The target was subunit Rpo8 of the DNA-directed RNA polymerase from Desulfurococcales: MELREGLIRDSGLVEKIEKSRIPKVLLISFRGNVVNVKMDLLRDLLVFNEGDKVEFVLSREMPQYVEGRDFLGWGYVVSKKRESVKSNAGEVAEVDKLLVSLWGYLFVIESKEKISDLFEVMDKVYVKISKEGS

The starting design was a 64-residue minibinder: NDEEFEKALAEVIKEYEENYPDEDEEEEKKIIEKHKDEAKKIFYMFPEEVRFGILKTLIFYYLR

Predicted starting complex, target first:
């Protein structure tokens, strides 16, 4: 796990892969050590299965990747917010959200960490998803 | 002035309704109107070639 200016790197589980009403687009939930990510992804670009351990990277710099094995895409940070939310137990907690658009496909990155401080709106960013051990 | 944004918004809404045809149109209008000024501001921050994709991302996020 690594959080720094222009970089989020986290490991976790592909918690759920769901069909969407949009043909060939899947809705994917990633549960990491420090971030949760909900994302739209074309089925043909899927390189992992539900329950897999994967690494998620959001970076201003293009990361190293293996073509055909890793998912790599790019887009822009569209929105960043820090919100106070009420948990199921009624406690108030702060949650940071980053909204990233890969040419219209939505990626929502959410964390209790101050991840909104790591990026700016209009940043060009790369998204990489790879199986653990890559 | 706002012609590009309104045209893009209409196309995004059309695409959303095609994907989610049973959603409440009145509720959609309320949500869109609530966020319209913010969406327009963000829309024009980006280069022209990516504006539609950015708007689609925002609107789908607000509505889903």
């Amino acid at each position: 796990m690594e959080l720094r200016e222009g970089l989020i790197r986290d490991s976790g589980l592909v918690e759920k892969i769901e069909k969407s009403r949009i043909p060939k687009v899947l809705l994917i939930s990633f549960r990491g050590n420090v971030v949760n990510v909900k994302m739209d992804l074309l089925r043909d670009l899927l390189v992992f299965n539900e329950g897999d351990k994967v690494e998620f990277v959001l970076s201003r710099e293009m990361p190293q990747y293996v073509e055909g094995r890793d998912f790599l895409g790019w887009g822009y940070v569209v929105s960043k917010k820090r919100e106070s939310v009420k948990s199921n137990a009624g406690e108030v907690a702060e949650v940071d959200k980053l909204l990233v658009s890969l040419w219209g496909y939505l990626f929502v990155i959410e964390s209790k960490e101050k991840i909104s401080d790591l990026f700016e709106v209009m940043d060009k960013v790369y998204v990489k998803i790879s199986k653990e051990g890559s | 002035n706002d012609e590009e944004f309104e045209k893009a918004l209409a196309e995004v809404i059309k695409e959303y309704e095609e994907n989610y045809p049973d959603e409440d149109e009145e509720e959609e209008k309320k949500i869109i109107e609530k966020h319209k000024d913010e969406a327009k501001k963000i829309f024009y921050m980006f280069p022209e070639e990516v504006r539609f994709g950015i708007l689609k991302t925002l609107i789908f996020y607000y509505l889903r």

The site lay across several target strands and their neighbouring loops. It offered a largely hydrophobic surface of Tyr76, Val78, Leu99, Trp103, Leu106, Val108, Val121 and Met122, polar partners such as Ser101, Lys97 and Asp40, and a loop bearing Arg21 and Ile22. The binder met it mainly with helix 3 and the residues just before that helix. All structures and outcomes described here were computational predictions, and none came from an assay.

Trial 1, I42W+Y61F, made the design less likely to bind, by the model. Binder Ile42 had only grazed target Val78, whereas Tyr61 in helix 3 had lain against target Leu99, Leu106 and Val108 and hydrogen-bonded to Lys97. The variant could not be placed reliably. Phenylalanine lacks the hydroxyl for that bond, but the bulky tryptophan may equally have been responsible.

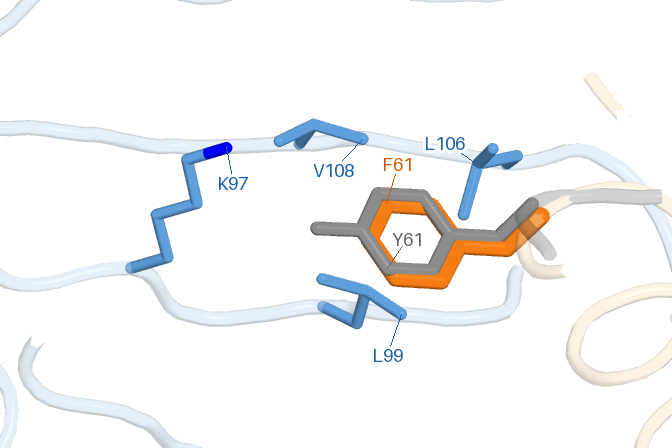
Y61F beside target Lys97, Leu99, Leu106 and Val108, with the old side chain gray, the new one orange and target residues blue. These views use one predicted model apiece and draw its polar contacts as dashes; the text counts only contacts that most of the models share.

In trial 2, I13V raised the predicted likelihood of binding. This helix 1 position made no steady contact with the target before or after losing a methyl group, so the contacts did not explain the gain. The variant became the template, the best design so far and the base for further mutations.

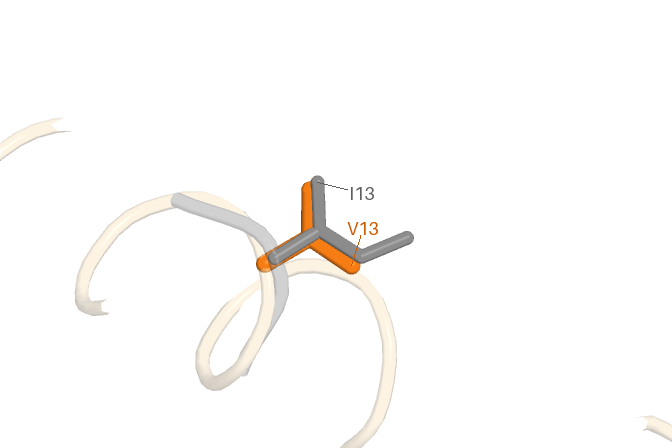
I13V in the binder, with no target residue near enough to draw.

Trial 3, F46W, left the design far less likely to bind in the model. From the loop before helix 3, binder Phe46 had rested on target Tyr76 and Met122. No dependable pose emerged with tryptophan, suggesting that its double ring was too large for the space.

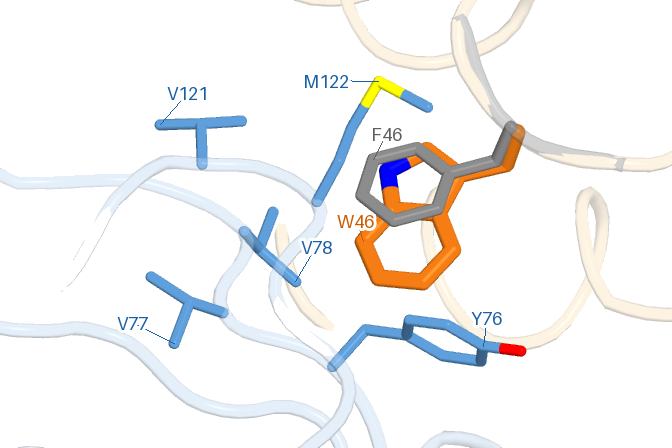
F46W laid onto the template's pose, near target Tyr76, Val78, Val121 and Met122.

With I54L+R64V in trial 4, predicted binding became much less likely. Binder Ile54 had packed against target Val78, and the terminal Arg64 had formed a salt bridge with target Asp40. The variant's placement was uncertain. Valine cannot make that bridge and leucine branches differently from isoleucine, so either mutation could have mattered.

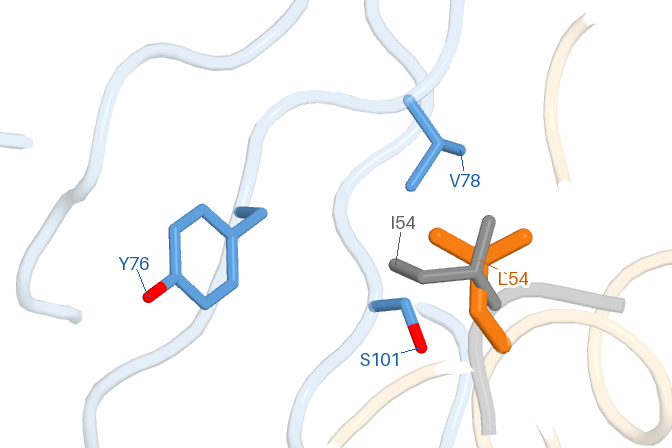
I54L near target Tyr76, Val78 and Ser101.

Trial 5 combined I54M+Y61T, and the model judged it far less likely to bind. The pair put a flexible chain where the binder had met target Val78, and removed the ring that had covered Leu99, Leu106 and Val108. No clear pose remained, and the two effects could not be separated.

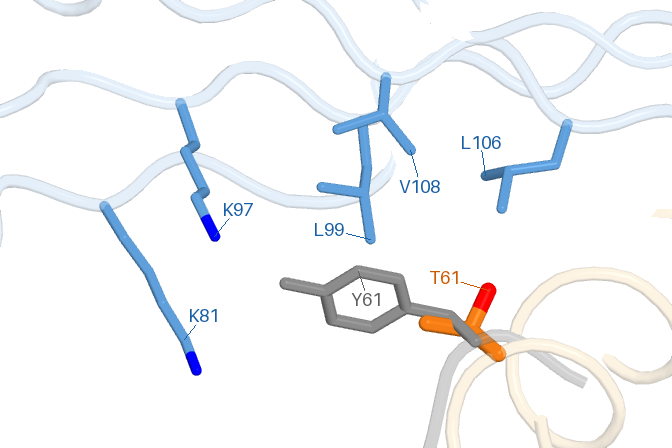
Y61T near target Lys97, Leu99, Leu106 and Val108.

Trial 6, Y61V alone, also sharply lowered the computed likelihood of binding. Again the binder had no well-defined position on the target. Valine is hydrophobic, but it was probably too short to span target Leu99, Leu106 and Val108 as the tyrosine ring had.

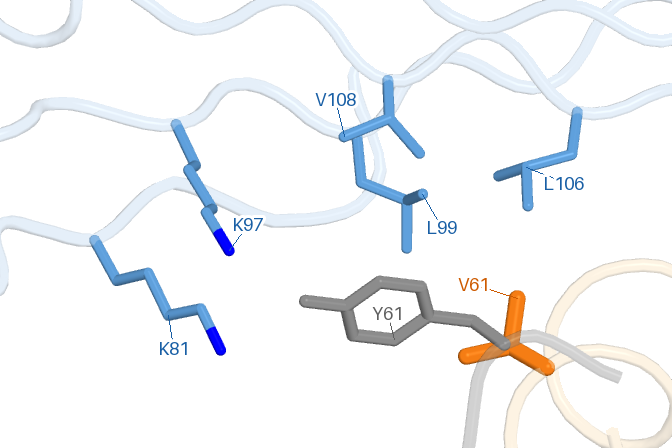
Y61V near target Lys97, Leu99, Leu106 and Val108.

G53L, in trial 7, was less likely to bind according to the model. The backbone of binder Gly53, in helix 3, had hydrogen-bonded to target Ser101. Leucine instead leaned on target Trp103, while binder Val50 lost its contact with Trp103 and binder Phe60 lost target Ile22. The larger side chain may have nudged the helix out of its close fit.

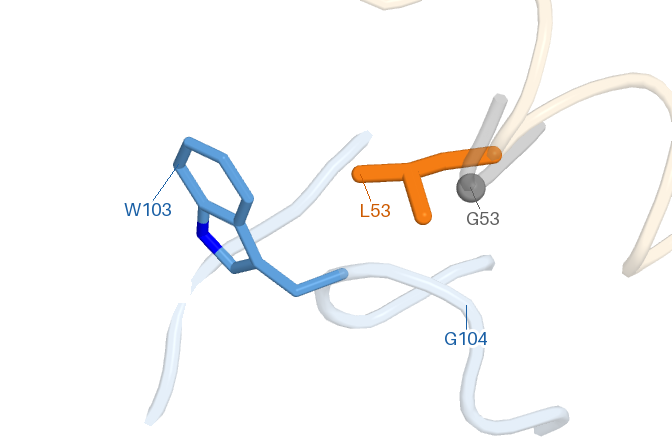
G53L beside target Trp103 and Gly104.

Trial 8 introduced N19Y, which the model found more likely to bind. Binder Asn19 in helix 1 had touched target Ile22, and tyrosine reached both Ile22 and Pro23. Aromatic rings sit well against proline, which plausibly outweighed the loss of contact between binder Leu58 and target Val78. N19Y joined I13V in the template.

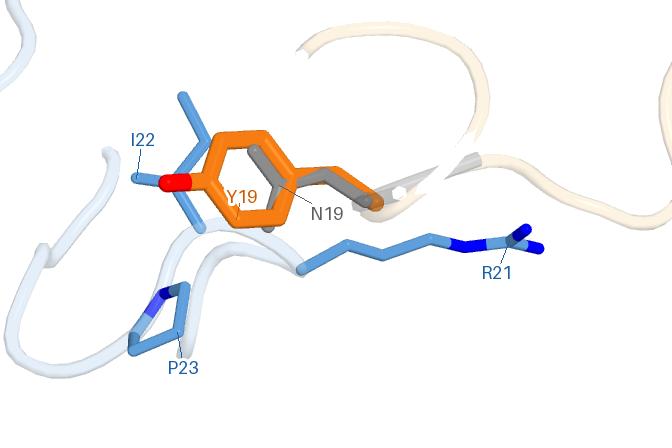
N19Y beside target Arg21, Ile22 and Pro23.

In trial 9, E38R+K56E made binding far less likely by prediction. Binder Glu38 in helix 2 had formed a salt bridge with target Lys81, whereas arginine merely brushed Ser79 and Lys80. Binder position 56 hardly touched target Gly104 with either side chain. Trading the bridge for a positive charge near two lysines seemed the likelier cause, although neither charge reversal was tested alone.

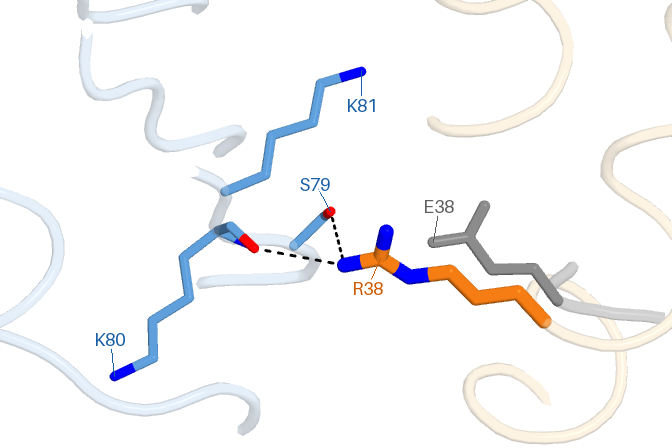
E38R near target Ser79, Lys80 and Lys81.

Trial 10, I54W, was much less likely to bind, by the model. Binder Ile54 had sat against target Val78, and with tryptophan there the complex had no reliable arrangement. This single mutation suggested that there was little spare room beneath the middle of helix 3.

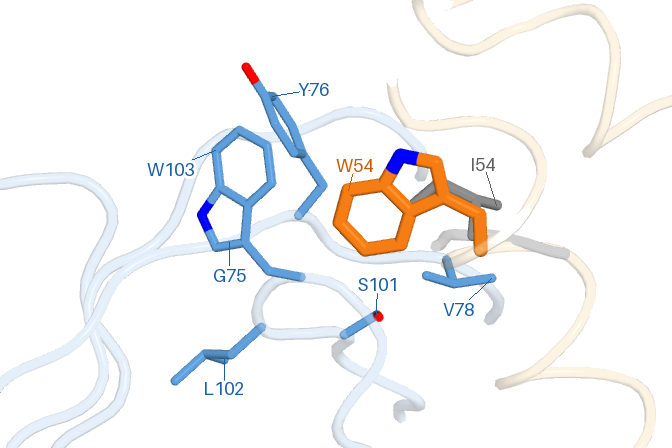
I54W among target Tyr76, Val78, Ser101 and Trp103.

Y20F+M45N, in trial 11, reduced the modelled likelihood of binding. At binder loop position 20, phenylalanine lay against target Arg21 as tyrosine had. In helix 2, Met45 had covered target Val121 and Met122, but asparagine kept only Met122. Target Val78 also lost binder Phe46 and regained Leu58. A shorter, polar residue on a hydrophobic patch was a plausible cause, though Y20F could have contributed.

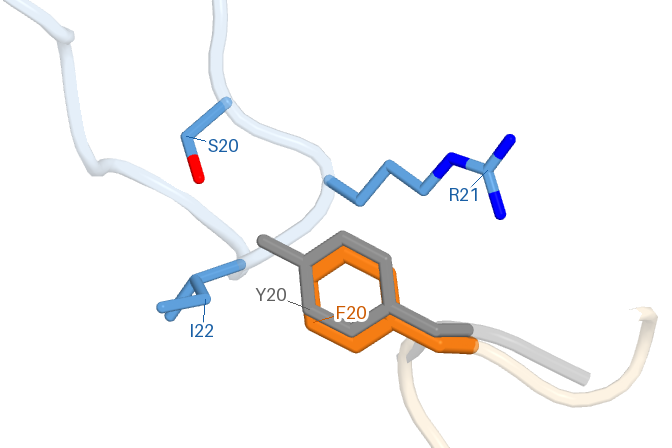
Y20F beside target Ser20, Arg21 and Ile22.

Trial 12 paired Y20R+E38A and was predicted to be far less likely to bind. Binder Arg20 scarcely touched target Arg21, against which the tyrosine had packed, and Ala38 gave up the salt bridge to target Lys81. Binder Glu23 replaced Asp22 as the partner of Arg21, and Met45 lost target Val121. As in trial 9, a large setback accompanied the removal of Glu38, but bringing two arginines together may also have hurt.

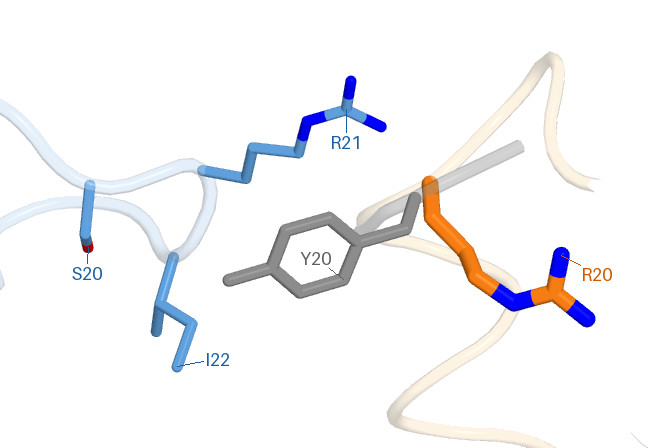
Y20R beside target Ser20, Arg21 and Ile22.

After F46M in trial 13, the model rated the design less likely to bind. In this template, binder Phe46 touched target Tyr76, Val78, Val121 and Met122. Methionine kept all but Val121, which binder Met45 also lost. New contacts from binder Pro47 to target Tyr76 and from Leu58 to Val78 evidently did not compensate. Together with F46W, this suggested that the patch suited the size and flat shape of a phenyl ring.

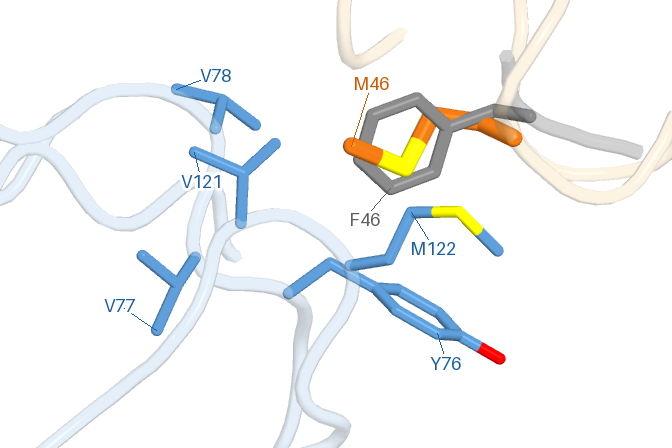
F46M among target Tyr76, Val78, Val121 and Met122.

Trial 14, G53T, left the predicted likelihood of binding about the same. Binder Gly53 only skimmed target Ser101, Trp103 and Gly104 in this template, and threonine packed against Trp103. Binder Leu58 regained target Val78, but Phe46 lost it, Val50 lost target Tyr76, and Asp22 lost its bridge to target Arg21. Gains and losses apparently balanced, so the template kept glycine.

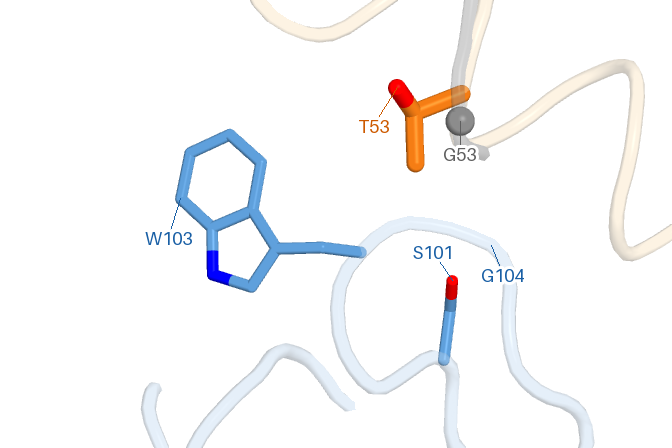
G53T beside target Ser101, Trp103 and Gly104.

In trial 15, V50P+I54V made the design far more likely to bind, by the model. Both binder positions kept their target partners, Tyr76 and Trp103 for Pro50 and Val78 for Val54, while binder Leu58 returned to Val78. Proline often suits the start of a helix, and the smaller valine may have let helix 3 settle closer. Neither could be credited alone, and both entered the template.

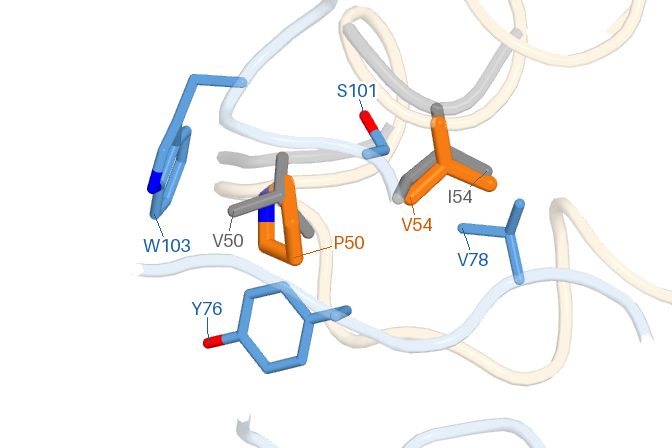
V50P+I54V near target Tyr76, Val78, Ser101 and Trp103.

Trial 16, Y20E+V54R, greatly lowered the computed likelihood of binding. Binder Tyr20 had rested on target Arg21 and Val54 on target Val78, and the variant had no trustworthy pose. A long, charged side chain facing Val78 probably fitted poorly, although losing the ring at position 20 may have added to the cost.

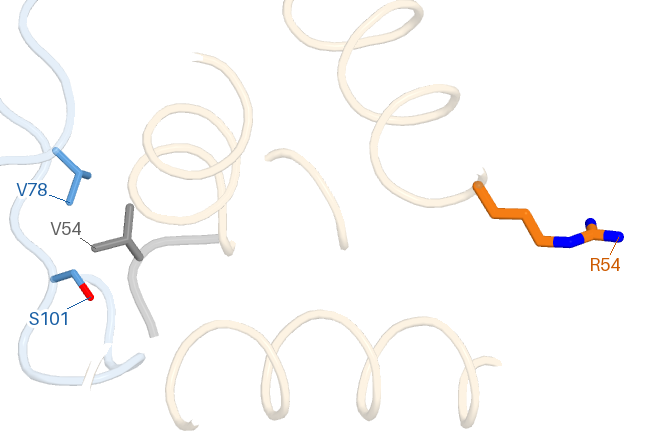
V54R laid onto the template's pose, near target Val78 and Ser101.

The best design was that of trial 15, carrying I13V+N19Y+V50P+I54V. The model placed it confidently and found it far more likely to bind than the starting design.

Its sequence was: NDEEFEKALAEVVKEYEEYYPDEDEEEEKKIIEKHKDEAKKIFYMFPEEPRFGVLKTLIFYYLR

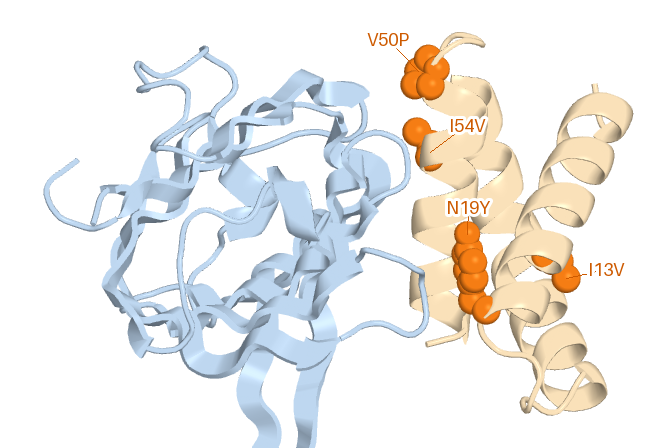
The final complex, with the target pale blue, the binder pale orange and the side chains that differ from the start as orange spheres.

The predictions favored a closely fitting helix 3, with compact residues along its contact face: Pro50 on target Tyr76 and Trp103, glycine or threonine at 53, and Val54 beside Leu58 on target Val78. Only the beta-branched isoleucine and valine appeared at 54 in favored designs, although tryptophan was the sole replacement tested alone. Binder Thr57, never varied, hydrogen-bonded to target Ser101 and the backbone of Gly104.

Around that helix, the predictions favored aromatic rings on the binder: Tyr61 across target Leu99, Leu106 and Val108, Phe46 beside Met45 on the Val121 and Met122 patch, and Tyr19 and Tyr20 on the loop from Arg21 to Pro23. Complementary charges completed the interface, with binder Asp22, Glu38 and Arg64 facing target Arg21, Lys81 and Asp40, respectively. By the model, the changes to avoid were bulk at 53 or 54, a short side chain at 61, and a larger or more flexible one at 46. Paired mutations also argued, less firmly, against a polar residue at 45 and against giving up the salt bridges at 38 and 64.